Scientist: The target is the ribosomal silencing factor RsfS from bacteria, which keeps the large ribosomal subunit from joining the small one. Its sequence: MSPKRSPKWSAQEKALLMARAALQKKPRDPVLLEVGESCSFADFFLILSGTSTRQTQALAGHLEETLRKQGIRPRGIEGMETGHWILMDYDEVIVHIFYESVREFYDLEGLWIEARHLPLFSDDSLPEVS
The starting binder is an antibody Fv, with HC for the heavy chain and LC for the light, each numbered straight through from its first residue: VH: EVKLVESGGGLVQPGGSLKLSCAASGITGLIFLLSWVRQTPEKRLEWVAYIFQLLNYIYYPDTVKGRFTISRDNAKNSLYLQMSSLRSEDTAMYYCARIVLNGDPDEDTDVWGAGTTVTVSS VL: DIQMTQSPSSLSASLGGKVTITCKASQDIYEFLAWYQHKPGKGPRLLIQYSSILQPDIPSRFTGSGSGRDYSFSISNLEPEDIAIYYCLQRGRSGTFGGGTQLEIK

Predicted structure:
């Protein structure tokens, strides 16, 4: 049993906290993928859609603000100005926010057909780290 | 700043092999293709191969699949194209390129090298 | 693969004039289309991405438009430096270039 000085969140706990924050704005078709060893720079992809580029930008802004209040800051954000494909790099977790048609065009989920999907709707709260 | 410099081109006979190198410094971001593109004598541009690291995805068109291998060595800041079973139709100017797929106009831009020539001839 | 049909293959026009180049995709590419200028001895130069978004330091006389499968690129007030080969690129996973358009100025 480790003392109470363990890291604040595991990668999975962080991903689920981030997903819950994103869901507050009711994004389209949210998916959380465990990409593990097949992706050398991240453990999880959180994939979200908006119905317009303004909506994708608003969702990114909401997520950034909400996570900042939790002490979670991105290493970088790409694609914010155009809003077609916004990437928010949170180290272990990469957030992809797509305009809907762009998501269909690139089909990220098709590239990781065997990646584990984590359920998002059956967990009403994030685990507490003790 | 991103800089791409190709080397390794030359004259080679059909059936031969050649390895192209690209010194690729200053690469940042995730939504980009690190790639080889060739211009044929007929002035057509064709993808030869690319790495989309974000998606753990490597692409080859059918014309080179099985004969060419793209690889990246991040420690050496290098991109490679190993070509084998070369054919006369592989004769082209080969460019190394970083192609940004979702880039903002004021922050991101595509970067291309000046090219290296491969000639496949008897 | 997505097919890109670029027209015309060559153009000849006068200084100060205007030219238009088109690219048609075999399927919807959702405005993921770029336009490049290519001159001998150099790598291609990105002019426009997302169908219509002009890149930094590119003159406003270069314009792009289109949606769905049908895209256009125009150069107005032609200058001698505009002599080049122009290409479209659909920027999907497989990427496909148009066949190119050689621009001459007479």
């Amino acid at each position: 049993m480790s003392p109470k000085r363990s890291p604040k969140w595991s990668a999975q706990e962080k991903a689920l906290l981030m997903a819950r924050a994103a869901l507050q704005k009711k994004p389209r078709d949210p998916v959380l993928l465990e990409v593990g060893e097949s992706c050398s720079f991240a453990d999880f992809f959180l994939i979200l859609s908006g119905t317009s580029t303004r909506q994708t930008q608003a969702l990114a802004g909401h997520l950034e603000e909400t996570l900042r209040k939790q002490g979670i800051r991105p290493r970088g954000i790409e694609g914010m100005e155009t809003g077609h494909w916004i990437l928010m790099d949170y180290d272990e977790v990469i957030v992809h926010i797509f305009y809907e048609s762009v998501r269909e065009f690139y089909d990220l989920e098709g590239l990781w057909i065997e990646a584990r999907h984590l359920p998002l709707f059956s967990d009403d709260s994030l685990p507490e780290v003790s | 700043e991103v800089k791409l410099v190709e080397s390794g081109g030359g004259l080679v006979q059909p059936g031969g092999s050649l390895k192209l190198s690209c010194a690729a410094s200053g690469i940042t971001g995730l939504i980009f293709l690190l790639s080889w593109v060739r211009q044929t004598p007929e002035k057509r541009l064709e993808w030869v191969a690319y790495i989309f690291q974000l998606l753990n995805y490597i692409y080859y068109p059918d014309t080179v699949k099985g004969r060419f291998t793209i690889s990246r060595d991040n420690a050496k800041n290098s991109l490679y194209l190993q070509m084998s079973s070369l054919r006369s139709e592989d004769t082209a100017m080969y460019y190394c390129a970083r192609i940004v797929l979702n880039g903002d106009p004021d922050e991101d831009t595509d970067v291309w090298g000046a090219g290296t020539t491969v000639t496949v001839s008897s | 693969d997505i097919q890109m049909t670029q027209s015309p293959s060559s153009l000849s026009a006068s200084l100060g004039g205007k030219v238009t180049i088109t690219c048609k995709a075999s399927q919807d590419i959702y405005e993921f289309l770029a336009w490049y200028q290519h001159k001998p001895g150099k790598g291609p130069r990105l002019l426009i991405q997302y169908s219509s978004i002009l890149q930094p330091d590119i003159p406003s006389r270069f314009t792009g438009s289109g949606s769905g499968r049908d895209y256009s690129f125009s150069i107005s007030n032609l200058e001698p430096e505009d002599i080049a080969i122009y290409y479209c690129l659909q920027r999907g996973r497989s990427g496909t270039f148009g066949g190119g358009t050689q621009l001459e100025i007479k």
Where on the target does it sit?

Colleague: On a mostly greasy surface with a polar rim. The target's F45, W85, L87 and H96 lie in strands, and its V102, F105, Y106, L108 and L111 in helices. Around them run loops with F41, G79, M80, E81, T82, H84, D107 and W112. HC covers the strands and the E81 loop, while LC sits mainly over the helix around F105. Everything here, poses and outcomes alike, is a computer estimate based on the predicted interface; none of it has been measured.

Scientist: Start with HC L30E plus HC L55F. Would this variant hurt the binder's grip on the target?

Colleague: Yes, it is predicted to weaken binding, so the starting design stays the running best. L30 rests on the target's F41 and L87, and its backbone H-bonds to E78. E30 keeps that bond and L87 but loses F41, and its negative charge comes near the target's D89. F55 keeps L108 and L111 and adds F45 and W112. My inference is that the charge at 30 costs more than the extra ring contact returns, though the two mutations aren't separated.

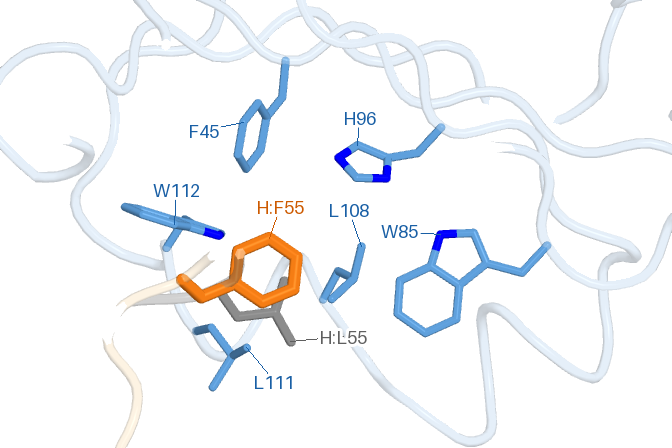
HC L55F with the old side chain in gray, the new one in orange and the target's residues in blue, among them F45, L108, L111 and W112. Only one of the repeated predictions is pictured each time, with dashes for its possible hydrogen bonds; the description keeps to bonds found in a majority of the models.

Scientist: Next, HC Y57E with LC F32L. Compare this variant with the running best: which is predicted to bind more tightly?

Colleague: The variant, by a large predicted margin, and both mutations carry forward. At HC 57, Y and E both touch the target's L111. At LC 32, F lies against V102 and F105, and L keeps both while adding Y106. Nearby, HC D104 gains a side-chain H-bond to the backbone of M80. A slimmer L may suit the helix better than a ring, but these modest contact changes don't account for so large a gain.

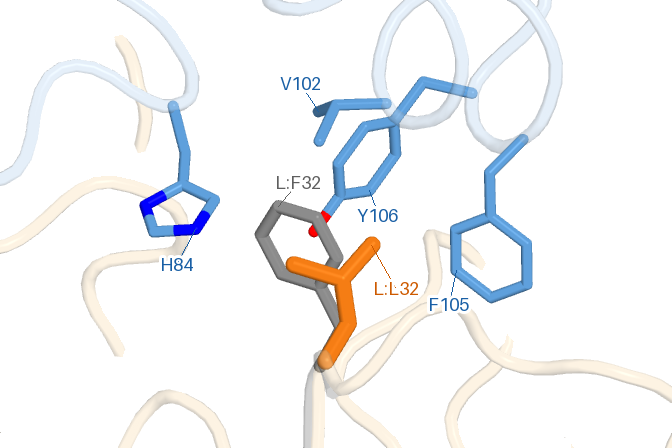
LC F32L beside the target's V102, F105 and Y106.

Scientist: Now HC D104T and LC Y30D together. How does this variant stack up against the running best on predicted binding?

Colleague: Far behind it, so neither mutation is kept. D104's side chain H-bonds to the backbone of the target's M80, E81 and T82, despite sitting near E81's like charge. T104 still touches G79 and E81 but makes none of those bonds. At LC 30, Y covers S101 and F105, while D reaches only S101. Losing the H-bonds and the aromatic contact with F105 plausibly explains the drop, in shares we can't assign.

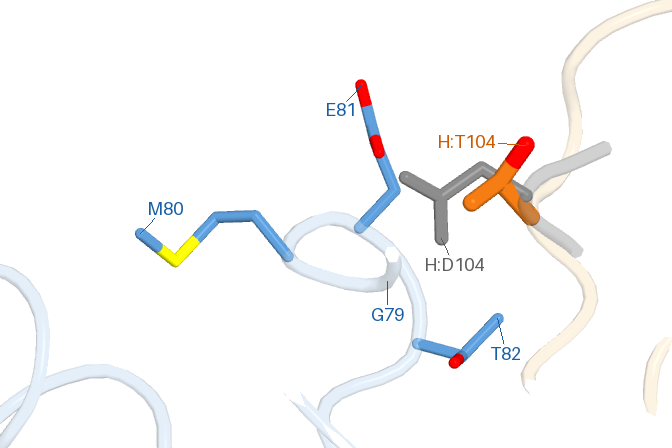
HC D104T at the target's loop of G79, M80, E81 and T82.

Scientist: Take HC E57V and HC P105V. Does this variant lose or gain affinity relative to the running best?

Colleague: It loses affinity, and heavily, in the predictions; the running best stands. E57 touches the target's L111, and V57 has no lasting contact. P105 sits against E81 and T82, whereas V105 only grazes T82. Contact thins at both sites, which fits the direction of the result, but not which mutation matters more.

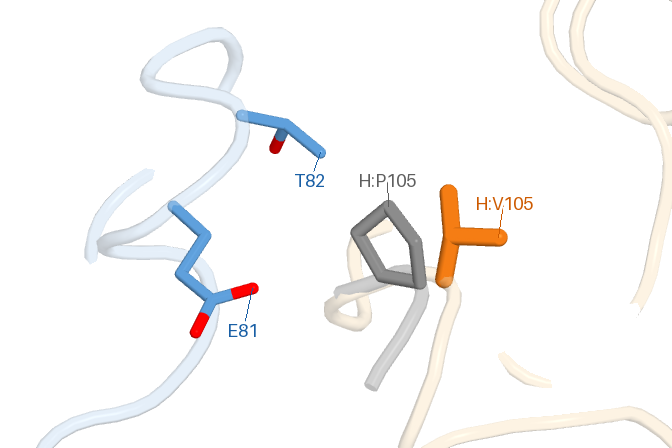
HC P105V next to the target's E81 and T82.

Scientist: If we make LC L32H and LC R93Y, do we lose affinity?

Colleague: Yes, predicted affinity falls sharply, and both are dropped. L32 nestles among the target's V102, F105 and Y106. R93 rests on Y106 and L111, and its side chain H-bonds to the backbone of Y106 and D107. The variant's placement is too uncertain to read new contacts from. A likely factor is that H is more polar than L at a greasy spot, and Y can't supply R's charge.

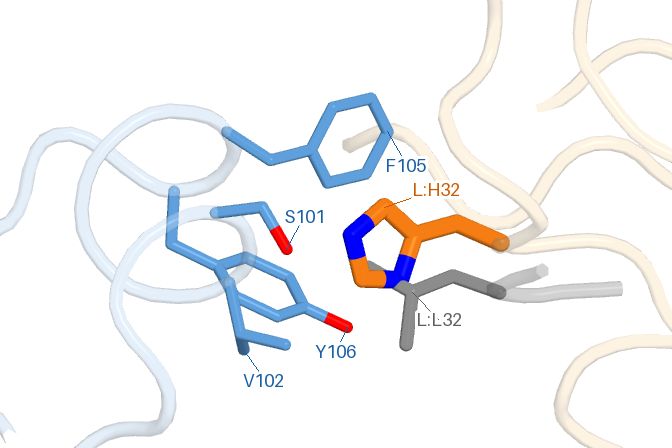
LC L32H, with the variant laid onto the earlier design's pose, near the target's S101, V102, F105 and Y106.

Scientist: R93Y again, this time with LC I29Y. What's the effect on binding to the target?

Colleague: Negative, as predicted, though less severely than some; the running best is unchanged. I29 and Y29 both lie on the target's F105. Y93 keeps Y106 but loses L111 and the side-chain H-bonds to the backbone of Y106 and D107. LC I2 also comes off F105, and LC Y30 off S101. The lost H-bonds are the likeliest cause, though I29Y may contribute.

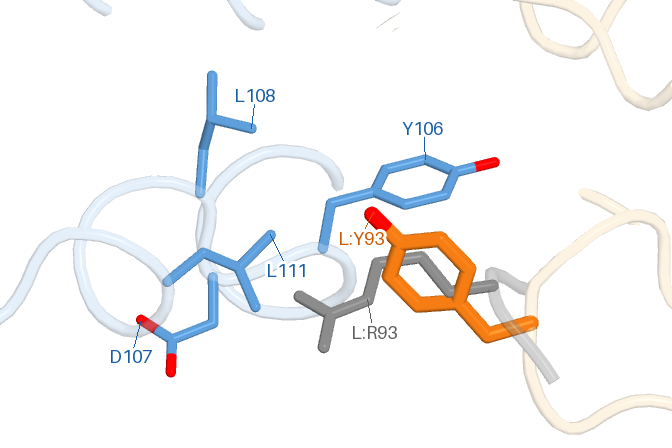
LC R93Y near the target's Y106, D107, L108 and L111.

Scientist: Would HC E57F with LC S51T hurt the binder's grip?

Colleague: Yes, binding is predicted to weaken, so E57 and S51 remain. F57 still meets the target's L111, as E57 does, and neither S51 nor T51 has a steady contact. Around them, HC L54 swaps W85 for L87, LC L32 leaves Y106, and HC N56 gains a side-chain H-bond to the backbone of S38. That mix of gains and losses doesn't explain the result.

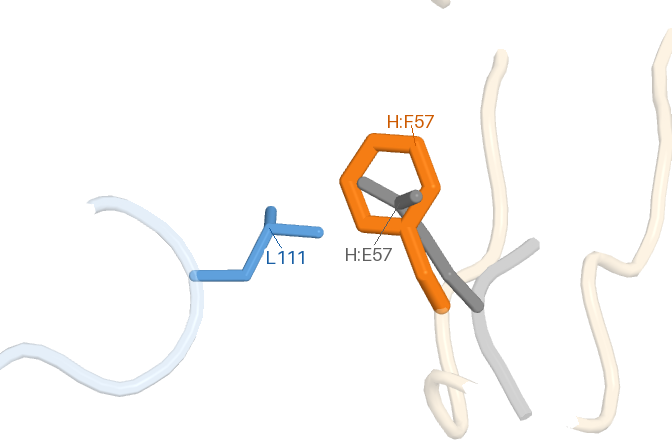
HC E57F facing the target's L111.

Scientist: Compare HC P105D plus LC L32F with the running best. Which is predicted to bind more tightly?

Colleague: The running best, by a wide predicted margin. P105 touches the target's E81 and T82; D105 keeps only E81, where like charges now meet. HC D104 also loses its side-chain H-bond to the backbone of T82. F32, which restores the starting residue, keeps V102 and F105 but gives up Y106. Repulsion at E81 is a reasonable suspect, with the ring at LC 32 possibly adding to the loss.

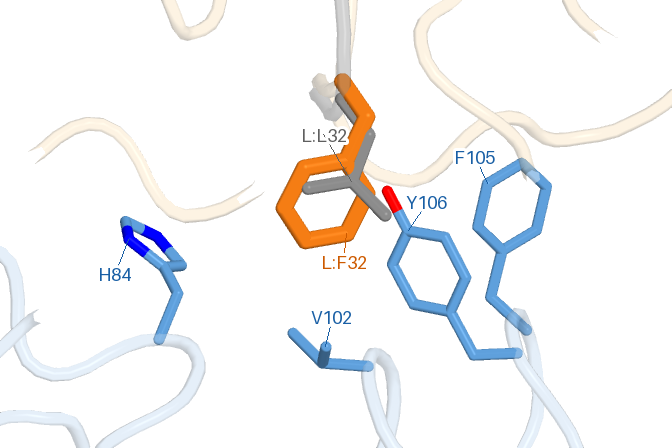
LC L32F near the target's H84, V102, F105 and Y106.

Scientist: HC L55S and HC P105L: how does that variant stack up on predicted binding?

Colleague: Ahead of the running best, by a plain margin, so both mutations carry forward. L55 touches the target's L111 and W112, and S55 keeps only W112. But HC F52 now reaches L111, and HC L54 adds F45 and W112 while leaving W85. L105 gives up P105's contacts with E81 and T82 for a backbone H-bond to E81. Perhaps the small S makes room for its larger neighbors; the share owed to P105L is unknown.

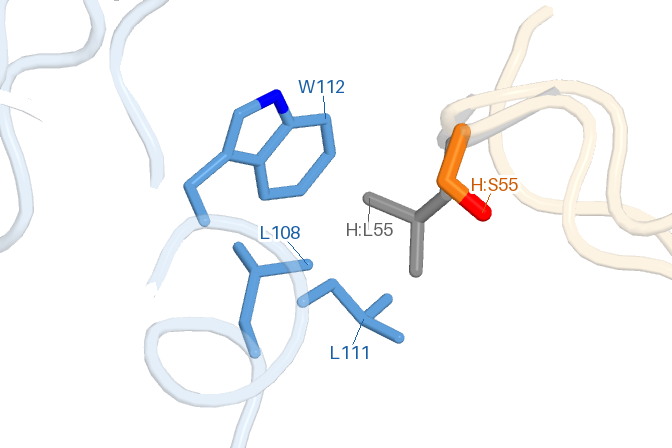
HC L55S by the target's L108, L111 and W112.

Scientist: With those in place, does LC L32S plus LC G92P lose or gain affinity?

Colleague: It loses a great deal of predicted affinity, and neither is kept. L32 fills the space by the target's V102, F105 and Y106, while S32 merely brushes V102 and Y106. P92 gains contact with F105, where G92 had only a faint one. The backbone H-bond from LC R91 to Y106 disappears too. S is probably too small and polar for this greasy spot, though G92P could share the blame.

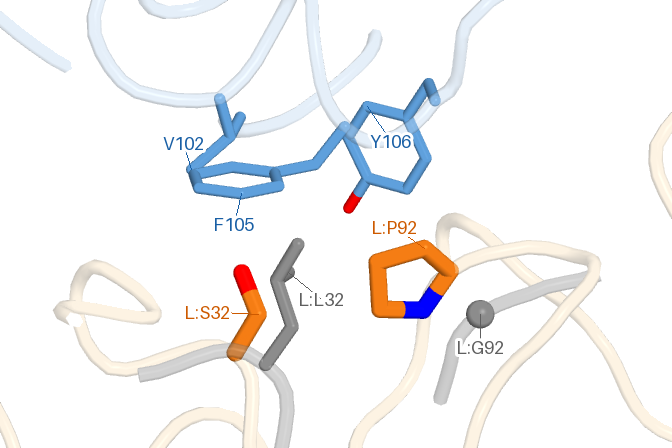
LC L32S and LC G92P beside the target's V102, F105 and Y106.

Scientist: If we make HC E107P and LC R91K, do we lose affinity?

Colleague: No, we are predicted to gain it, plainly, and both mutations join the running best. Yet the contacts hardly change. Neither E107 nor P107 has a steady contact with the target. R91 and K91 make the same H-bond to the target's Y106 through their backbone, so the side-chain swap leaves it intact. Nothing in the contacts says where the gain comes from.

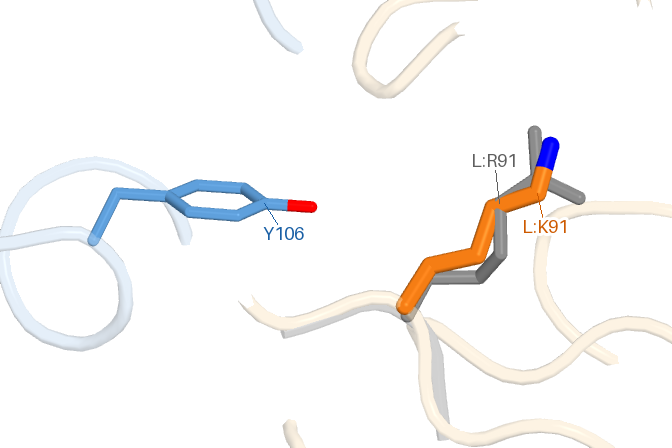
LC R91K at the target's Y106.

Scientist: And HC L54E with HC N102L: what's the predicted effect?

Colleague: Negative, and strongly so; L54 and N102 stay. L54 sits among the target's F41, F45, H96, L108 and W112. E54 keeps only F41 of these and turns to C39 and S40, H-bonding to S40. L102 still touches W85 but loses N102's side-chain H-bond to that residue's backbone. The whole pose shifts, and the backbone H-bonds from HC L30 and I31 to E78 vanish. A charged side chain is a poor match for L54's greasy surroundings, which may be what drives the shift.

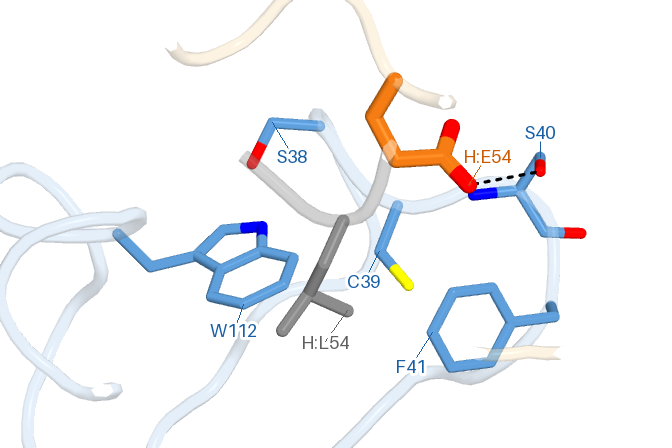
HC L54E, with the old binder laid onto the new pose, near the target's S38, C39, S40, F41 and W112.

Scientist: Would HC G29L and LC Y50M hurt the grip?

Colleague: Yes, badly, according to the predictions, so both are left out. G29 is only just in reach of the target's E78, and L29 settles against it. Y50 covers T82 and H84; M50 keeps H84 alone. HC D104 also loses its side-chain H-bond to the backbone of T82, although HC N102 gains a backbone H-bond to T82. The weaker hold around T82 may contribute, but it seems a thin explanation for so large a drop.

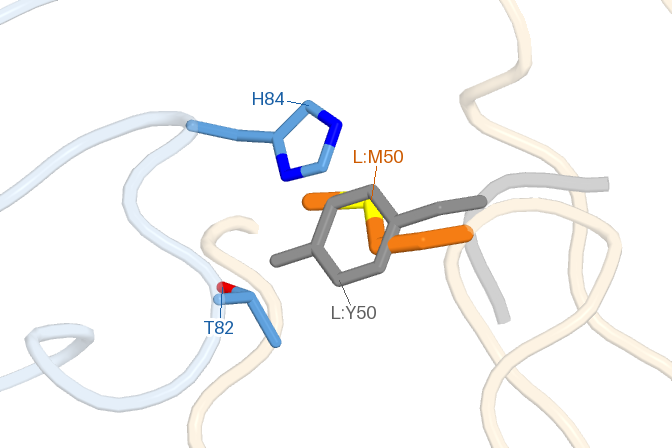
LC Y50M near the target's T82 and H84.

Scientist: Compare HC F52W plus HC L101I with the running best. Which is expected to bind more tightly?

Colleague: The running best; the variant is predicted to be plainly weaker. F52 lies on the target's L111, while W52 leaves it for W85 and Y106. I101 keeps L101's contact with Y106 and adds W85. HC L54 gains W85 but loses L108. Contacts are exchanged more than lost, so they don't explain the result.

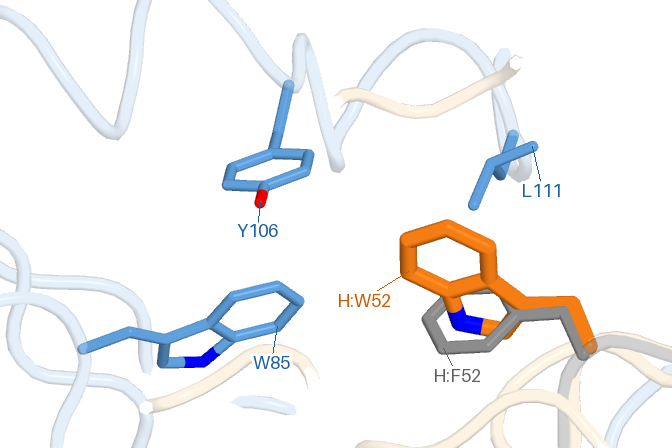
HC F52W among the target's W85, Y106 and L111.

Scientist: How does HC S55M with HC E57L stack up?

Colleague: Behind the running best, by a plain predicted margin, so S55 and E57 stay. M55 leaves the target's W112 for L108 and L111, and L57 sits more firmly on L111 than E57 does. In exchange, HC F52 loses L111 and HC L54 loses L108. It seems the bulkier side chains take over surface their neighbors were already using.

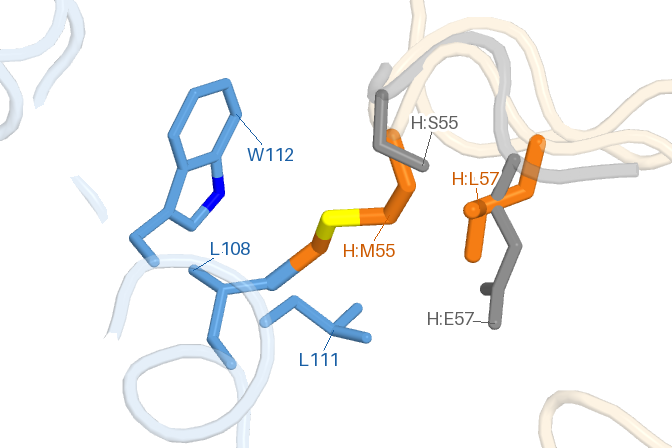
HC S55M and HC E57L near the target's L108, L111 and W112.

Scientist: Which design is the overall best, then?

Colleague: The one carrying HC Y57E, L55S, P105L and E107P with LC F32L and R91K. It is predicted to bind far better than the start: VH: EVKLVESGGGLVQPGGSLKLSCAASGITGLIFLLSWVRQTPEKRLEWVAYIFQLSNEIYYPDTVKGRFTISRDNAKNSLYLQMSSLRSEDTAMYYCARIVLNGDLDPDTDVWGAGTTVTVSS VL: DIQMTQSPSSLSASLGGKVTITCKASQDIYELLAWYQHKPGKGPRLLIQYSSILQPDIPSRFTGSGSGRDYSFSISNLEPEDIAIYYCLQKGRSGTFGGGTQLEIK

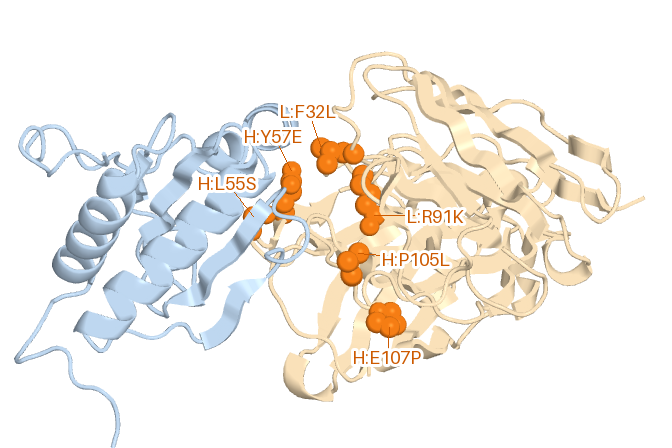
The whole final complex, with the target in pale blue, the binder in pale orange and the side chains that differ from the start as orange spheres.

Scientist: So what does this target want from a binder?

Colleague: The predictions favor greasy side chains over its greasy patches. HC L54 sits at the center of one, and LC L32 covers V102, F105 and Y106. At LC 32, F, H and S all appear in losing pairs, so medium-sized and greasy looks best. HC L30 suits F41 and L87, and an acid there comes close to D89.

The polar rim wants side chains that H-bond to the target's backbone: HC D104 along the G79 to T82 loop, HC N102 at W85 and LC R93 at Y106. Replacing R93 with Y loses in both pairs that include it. D104 is favored despite E81 nearby, but a second acid at HC 105 looks risky; L is in a winning pair there, V and D in losing ones.

Keep HC 55 small, since F and M both sit in losing pairs, and keep E at HC 57, where V, F and L do too, though its contact is too slight to say why. HC F52 and LC Y50 also look worth keeping. Nearly all of this comes from paired mutations, so treat each single-residue lesson as likely rather than settled.